A nanobody against the UPF0225 protein HMPREF9710_00900

The target was HMPREF9710_00900, a UPF0225 protein from Pseudomonadota. Its site spanned several beta strands, part of a helix, a long loop carrying acidic residues and the C-terminal tail.

Target sequence: MSTRPTSPCPCGGPAFAQCCGPYLAGAALPPTAETLMRSRYTAFTLKDESYLVATWHPSTRPQEAIIDESEPMRWLGLEIKTALRLRQRKAELPDDPEQDPNRINEDSVEFVARFKVGGRAHRLHEVSRFVREPGPDGALRWFYLDGSFPDKK

Starting nanobody, 122 residues: DVQLVESGGGLVQPGGSLRLSCAASGFTIRRYNMGWFRQAPGKEREFIGAIIWILGRRWYAYSEKGRFTISRDNSKNTLYLQMNSLRPEDTAVYYCAASRDLDVDPDSFDYWGQGTLVTVSS

Predicted starting complex, target first:
Amino acid sequence: MSTRPTSPCPCGGPAFAQCCGPYLAGAALPPTAETLMRSRYTAFTLKDESYLVATWHPSTRPQEAIIDESEPMRWLGLEIKTALRLRQRKAELPDDPEQDPNRINEDSVEFVARFKVGGRAHRLHEVSRFVREPGPDGALRWFYLDGSFPDKK
Amino acid sequence: DVQLVESGGGLVQPGGSLRLSCAASGFTIRRYNMGWFRQAPGKEREFIGAIIWILGRRWYAYSEKGRFTISRDNSKNTLYLQMNSLRPEDTAVYYCAASRDLDVDPDSFDYWGQGTLVTVSS
């Protein structure tokens, strides 16, 4: 449980203590879907299953263990492609009442995560969906829902 | 050696529910990406969703918004598709598919079942 203030954050951000560290420690909630996504990537690299369970929406959370320590896997890096919903919200400022009324509490993040299994490099390319709902303490926070294949057009 | 056998299809009324099963043999589904696809007459095969081997992530086509849920039981080596609020346009042959490829893509599924017919009609 030691925090290394000078260690680079696995997600590619600044030092861990100024990036994902406070979120994994429970000292702060991620303010955006992208920040949550980055913190979950970091949690995967650190094998922090309790953080992953706590940030996974109950409706989609796996019933089996998330981390499989019997399979050697090493994460190599994260690249965030876009936070399209956040940019669209800035560009479209007023809410349209004919649009989904929950759109401010939903977001998607497209990313590529690279990893090694059995000495071979691979990539996970996903558009992840997130929702913002009250947690056990009543405070709104982002949860990971599920993913989809990126649009190939 | 590798076989996927779908079951649970049939005739159901609009608004009804069905649970499809896909029994796998010759491999352990825990180590594979496992997915569901469907093909209606005269249409291209359509991806429904998958459980991705890496960290058990679930992927769904956007068009299925909460009506369909994919799950698996590793102890029974079986993949499931729960379909609720069924509509006539859900009529199709439903296929279970598997991929060993860790770089997951809808076009990378190599193993396929024979399919099970779902008909949604009054």

All structures and binding effects here were computed, and none is an experimental finding. Residues are numbered sequentially along each chain, without an antibody scheme.

The first design was Arg30Gly/Trp59Tyr. Arg30 in CDR1 had formed a salt bridge with target Asp68, while Trp59 in CDR2 had covered target Leu124 to Glu126 and Gly147 to Phe149. The predicted outcome was little change in affinity, and the starting design stayed. Tyrosine retained a hydrogen bond to target Glu126 but missed Leu124 and His125, and glycine lost the bridge. A new bridge from binder Arg58 to target Glu64 may have compensated.

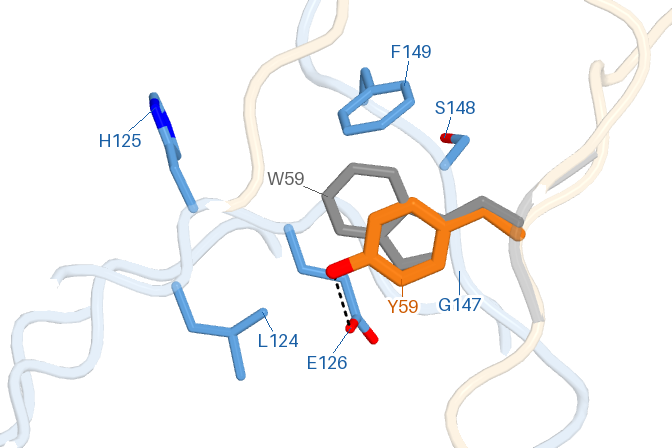
Trp59Tyr, with the old side chain in gray, the new in orange, and target Leu124 to Glu126 and Gly147 to Phe149 in blue. Each close-up shows one of several predicted models, with close polar atoms joined by dashes; some don't hold up in repeat predictions, and the text doesn't count them.

Arg31His/Trp59Val replaced the same tryptophan and a CDR1 arginine paired with target Glu71. Engagement with the target was predicted to fade, and neither swap was kept. Histidine only grazed the acidic loop, and valine reached just target Gly147 to Phe149. Losing both the bridge and the Glu126 hydrogen bond was a plausible cause.

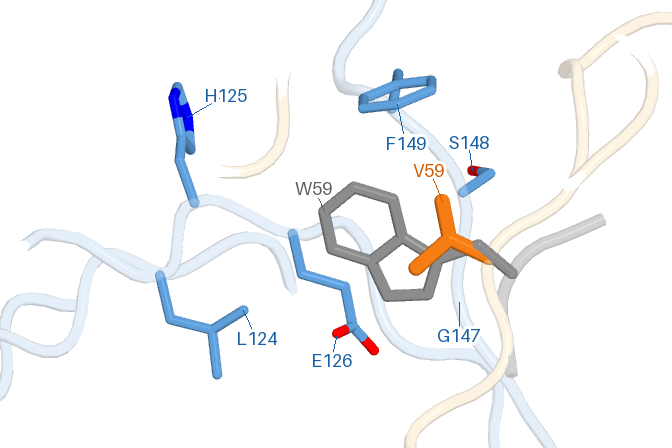
Trp59Val beside target Leu124, Glu126 and Phe149.

Val104Pro/Ser108Asn altered CDR3, where Val104 had rested on target Phe149 and Ser108 had no stable partner. Predicted binding went up, making this the best design so far. Proline still met Phe149, and asparagine stayed free of the target. Elsewhere, binder Arg30 and Arg31 gained hydrogen bonds to the target's Ala65 backbone and Ser70, respectively. Proline may have stiffened CDR3 usefully, but neither swap was tested alone.

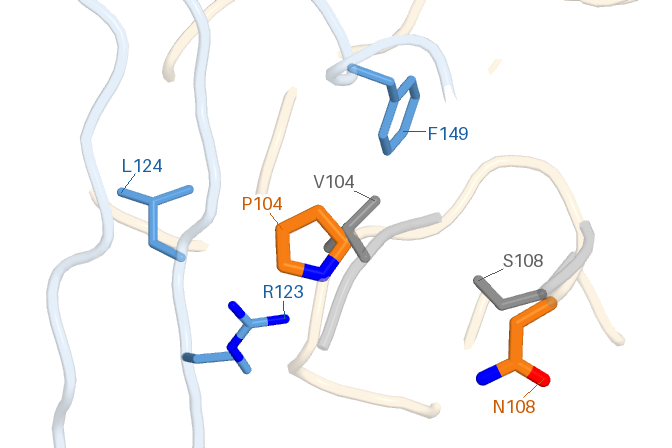
Val104Pro/Ser108Asn with target Arg123, Leu124 and Phe149.

Arg57Trp/Pro106Lys came next. Arg57 in CDR2 had bonded to target Glu126 and Tyr144, despite the like charge of target Arg40 nearby, and Pro106 in CDR3 had touched target Phe149. The pair was a large setback for predicted binding and was dropped. No reliable pose emerged, so damage to either set of contacts remained a guess.

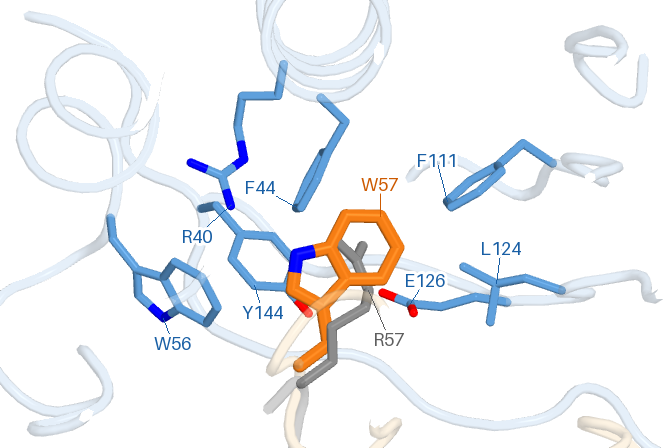
Arg57Trp among target Arg40, Trp56, Glu126 and Tyr144.

Leu55Arg/Asp105Thr changed a CDR2 leucine lying against target Phe44 and Ile66, and a CDR3 aspartate paired with target Lys152. The predicted outcome was a large loss of affinity, and both were discarded. The binder could not be placed with confidence. Putting a charge in a hydrophobic patch and removing a salt bridge could each have contributed.

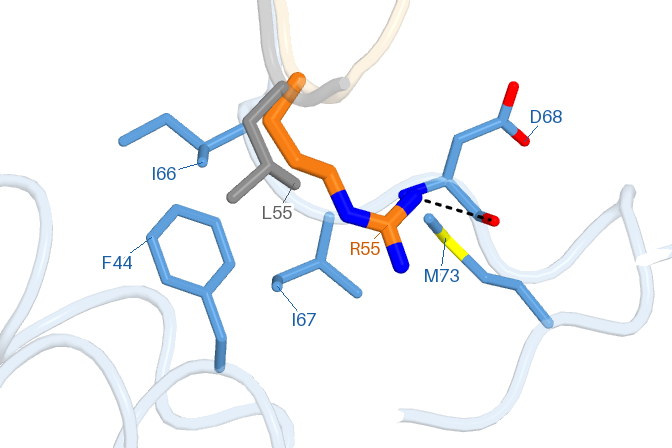
Leu55Arg near target Phe44, Ile66 and Met73.

In Arg31Lys/Ile54Trp, the arginine had bonded to target Ser70 and Glu71, and the CDR2 isoleucine had touched target Trp75 and Phe115. Modelled engagement faded sharply, and the design was set aside. Lysine held no lasting contact. Tryptophan added target Met73, but its binder neighbors Trp53 and Leu55 lost target Met73 and Ile66, suggesting that its bulk displaced them.

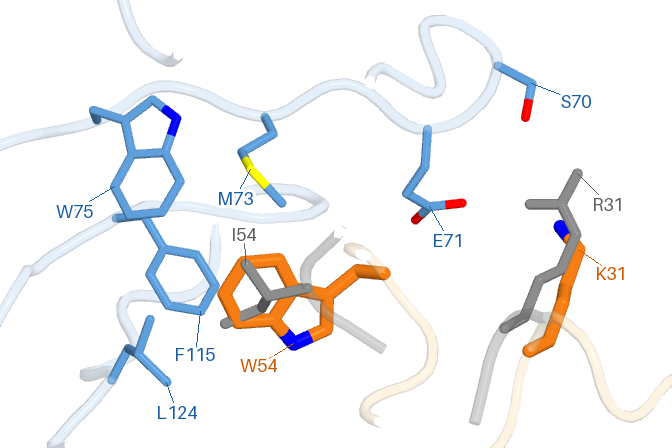
Arg31Lys/Ile54Trp with target Ser70, Glu71, Met73, Trp75 and Phe115.

Ile54Met/Pro106Trp revisited the isoleucine beside target Trp75 and Phe115 and the proline on target Phe149. Predicted binding went far down, and neither swap was retained. There was no trustworthy pose to explain this, though these positions may need compact side chains.

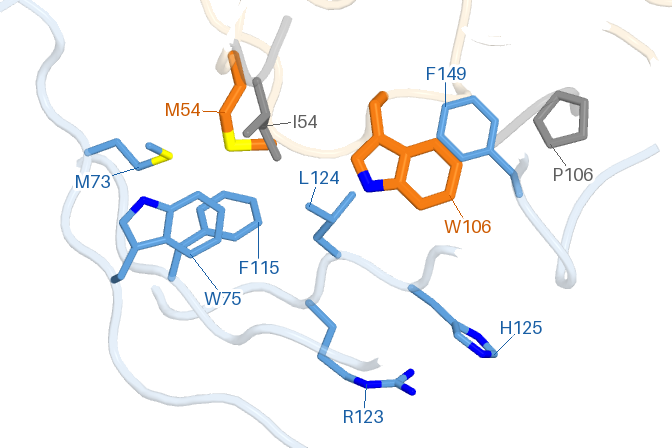
Ile54Met/Pro106Trp with target Trp75, Phe115 and Phe149.

Pro104Tyr/Pro106Ile replaced both CDR3 prolines that met target Phe149. It was a major setback for computed binding, so the prolines stayed. Isoleucine still touched that ring, tyrosine only brushed it, and CDR2 lost packing too. The prolines may have held a loop shape that seated the whole binder.

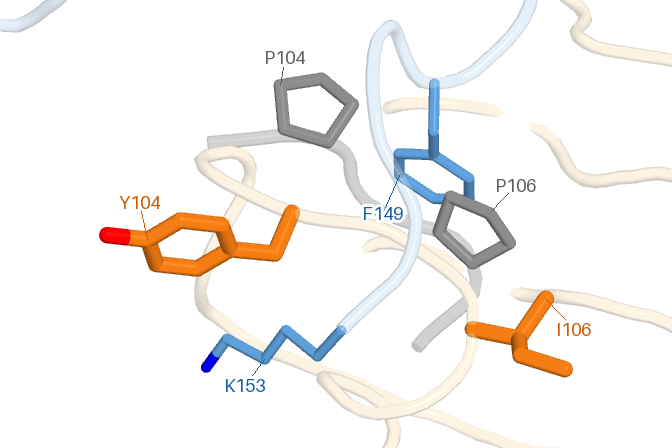
Pro104Tyr/Pro106Ile near target Phe149 and Lys153, with the old binder laid onto the new pose.

In Arg58Ile/Leu102Tyr, the CDR2 arginine had hydrogen-bonded to the backbones of target Thr60 and Gly147, and the CDR3 leucine had lain on target Val117 and His122. The prediction was a loss of affinity, and the pair was dropped. Isoleucine kept the Gly147 bond but merely touched Thr60, while tyrosine added target Glu71 and Phe115. Losing the Thr60 bond and some CDR1 and CDR2 contacts may have outweighed those additions.

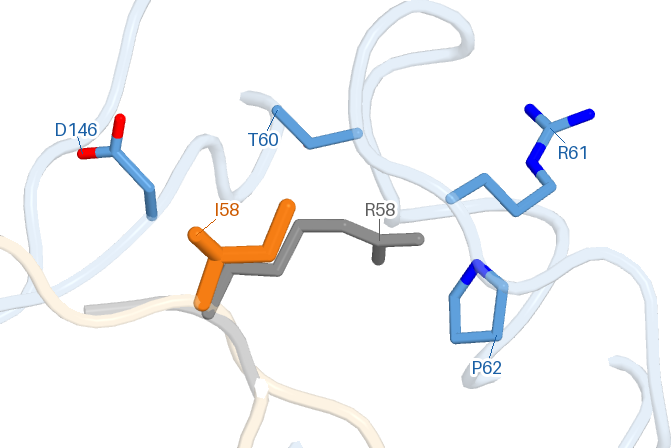
Arg58Ile beside target Thr60, Pro62 and Asp146.

Arg30Gly/Arg31Gln removed both CDR1 arginines, which had held target Ala65, Asp68, Ser70 and Glu71. Engagement was expected to weaken, so the arginines stayed. Glycine had no stable contact, and glutamine scarcely reached Glu71. This acidic loop probably favored some positive charge opposite it.

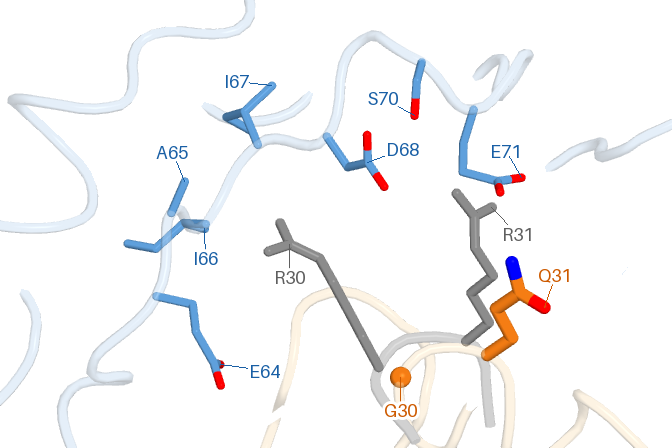
Arg30Gly/Arg31Gln facing target Ala65, Asp68, Ser70 and Glu71.

Arg31Lys/Leu102Tyr changed the arginine at target Ser70 and Glu71 and the leucine at target Val117 and His122. Predicted binding stayed about level, leaving the best design so far in place. Lysine kept both partners and added target Asp68, while tyrosine packed as leucine had. Preserving the charge and packing probably explained the tie.

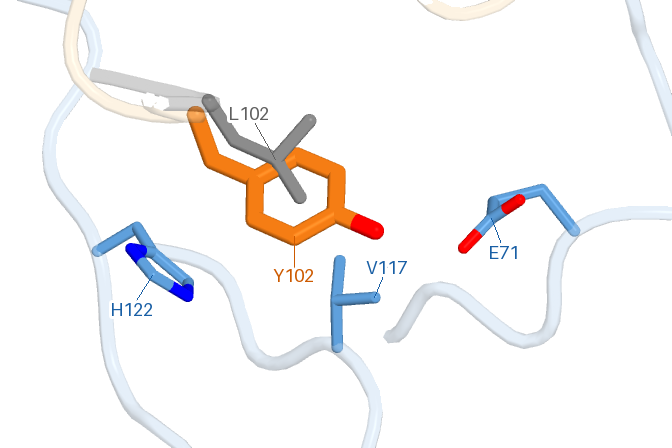
Leu102Tyr beside target Glu71, Val117 and His122.

Arg31Tyr/Trp59Gln replaced that same arginine and the tryptophan spanning the target's strands. This was a setback for modelled binding and was not kept. Tyrosine touched target Glu71 without a salt bridge. Glutamine made the same contacts as the earlier Tyr59, so the cost may have come from the missing ring there, the lost CDR1 charge, or both.

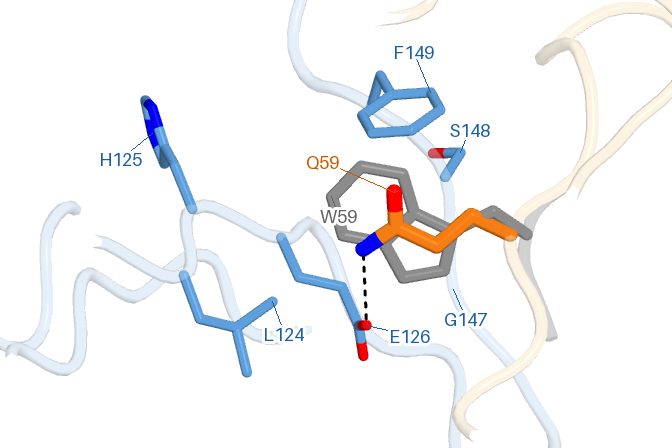
Trp59Gln beside target Leu124, Glu126 and Phe149.

Leu55Phe/Leu102Tyr exchanged two leucines, one on target Phe44 and Ile66, the other on target Val117 and His122. The predicted outcome was a gain of affinity, and this became the best design so far. Both rings retained those contacts, with phenylalanine adding target Trp75 and tyrosine hydrogen-bonding to target Glu71. Fuller packing of the hydrophobic patch was a plausible reason, since earlier designs with Tyr102 had not gained, but Phe55 was never tested alone.

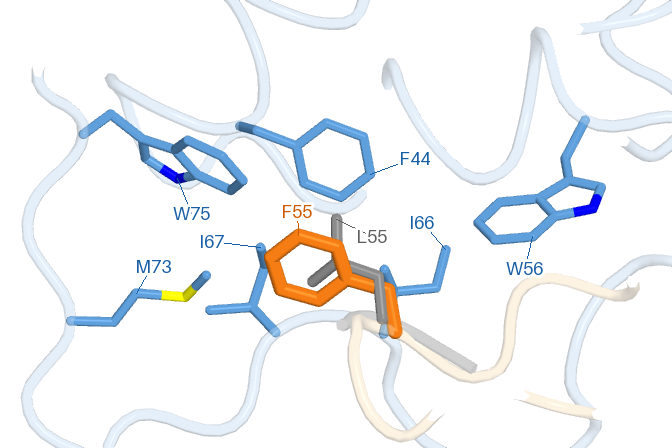
Leu55Phe among target Phe44, Ile66, Met73 and Trp75.

In Trp53Arg/Ser99Asp, the CDR2 tryptophan had leaned on target Met73 and Phe115, while the CDR3 serine had no regular contact. Engagement was predicted to intensify, and both swaps entered the best design so far. Arginine formed a salt bridge with target Glu71, and aspartate stayed off the target. Charge pairing may have suited this edge of the acidic loop, although an indirect effect of binder Asp99 remained possible.

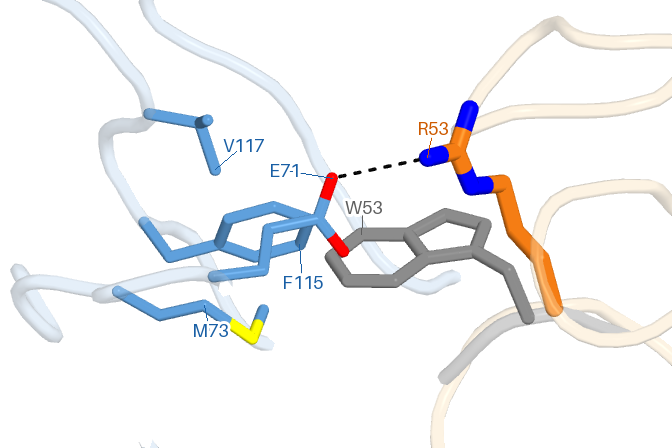
Trp53Arg near target Glu71, Met73 and Phe115.

Arg30Tyr/Arg53Tyr replaced the arginines bridging to target Asp68 and Glu71. Computed binding fell steeply, and the design was discarded. Binder Tyr30 found no steady partner, and Tyr53 offered Glu71 only a hydrogen bond. Since an earlier design had tolerated losing Arg30, the likelier cause was the change at 53 or the removal of both charges.

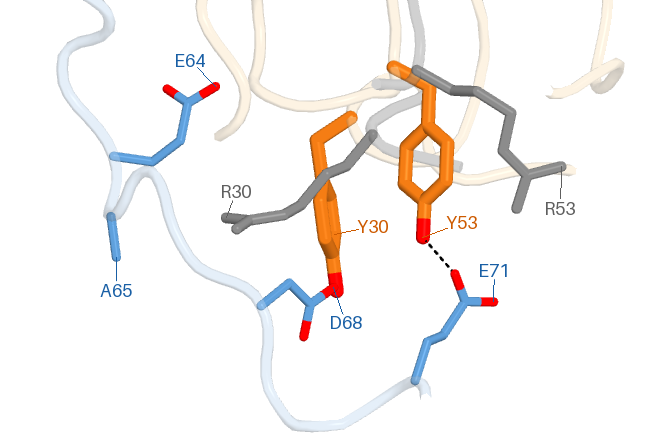
Arg30Tyr/Arg53Tyr facing target Ala65, Asp68 and Glu71.

In Gly56Met/Tyr102His, the CDR2 glycine had skimmed target Trp56 and Pro62, and the tyrosine had met target Glu71, Phe115, Val117 and His122. The pair set predicted binding back and was dropped. Methionine reached target Pro62, Glu64 and Ile66, and histidine kept most of tyrosine's contacts. These local changes did not explain the loss, though binder Ile54 also left target Leu124 and binder Asp103 lost its bridge to target Arg123.

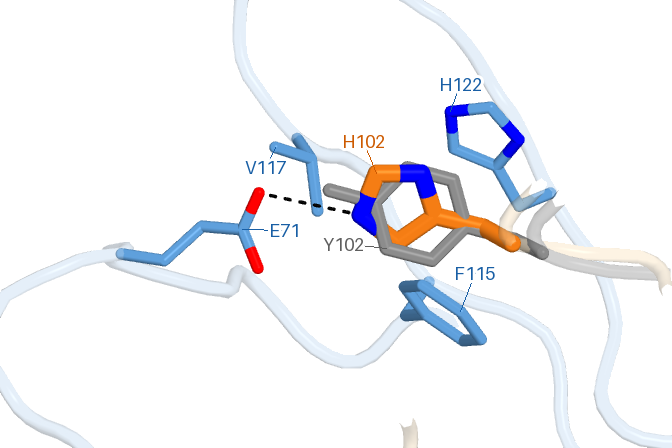
Tyr102His among target Glu71, Phe115, Val117 and His122.

Arg31Lys/Asp103Glu changed an arginine now bonded to target Asp68 and Ser70, and a CDR3 aspartate paired with target Arg123. The prediction was essentially unchanged affinity, and neither swap was adopted. Lysine lost its hold, whereas glutamate kept the bridge and added target His122 and the Arg123 backbone. The two effects may have canceled.

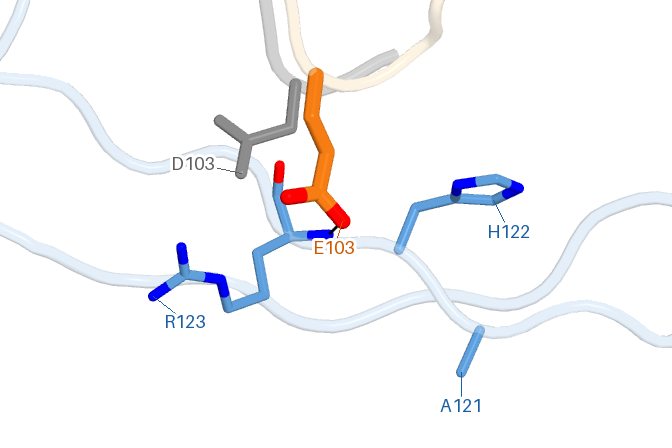
Asp103Glu beside target Ala121, His122 and Arg123.

The best design overall carried Trp53Arg/Leu55Phe/Ser99Asp/Leu102Tyr/Val104Pro/Ser108Asn. It was predicted to bind far better than the start, with a confidently modelled interface.

Final sequence: DVQLVESGGGLVQPGGSLRLSCAASGFTIRRYNMGWFRQAPGKEREFIGAIIRIFGRRWYAYSEKGRFTISRDNSKNTLYLQMNSLRPEDTAVYYCAADRDYDPDPDNFDYWGQGTLVTVSS

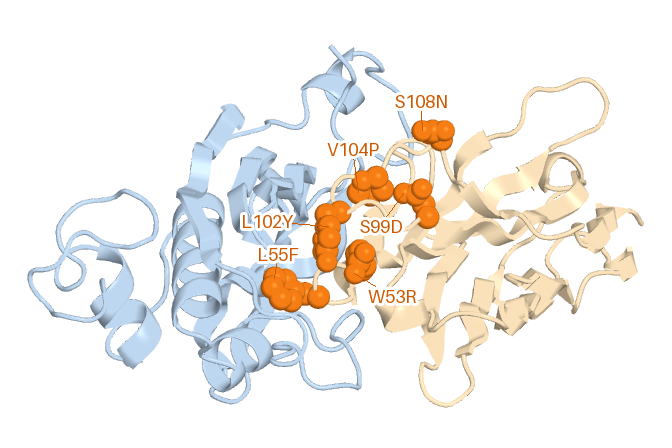
The final complex, with the target pale blue, the binder pale orange and side chains that differ from the start as orange spheres.

The predictions favored positive charge toward the target's acidic loop, with binder Arg30, Arg31 and Arg53 facing target Asp68 and Glu71, and lysine tolerable at 31. In CDR2 they favored a compact Ile54, Phe55 in the patch around target Phe44 and Trp75, Arg57 paired with target Glu126, and an aromatic hydrogen-bond donor at 59. Binder Arg58 and Tyr60 held target Gly147 backbone to backbone. In CDR3 they favored Tyr102 between target Glu71 and His122, prolines at 104 and 106 against target Phe149, and acids at 103, 105 and 107 toward target Arg123 and Lys152.

The changes to avoid, all inferred from paired swaps, were removing two arginines opposite the acidic loop, replacing Ile54, Arg57 or Pro106, placing a charge at 55, and giving up the ring at 59.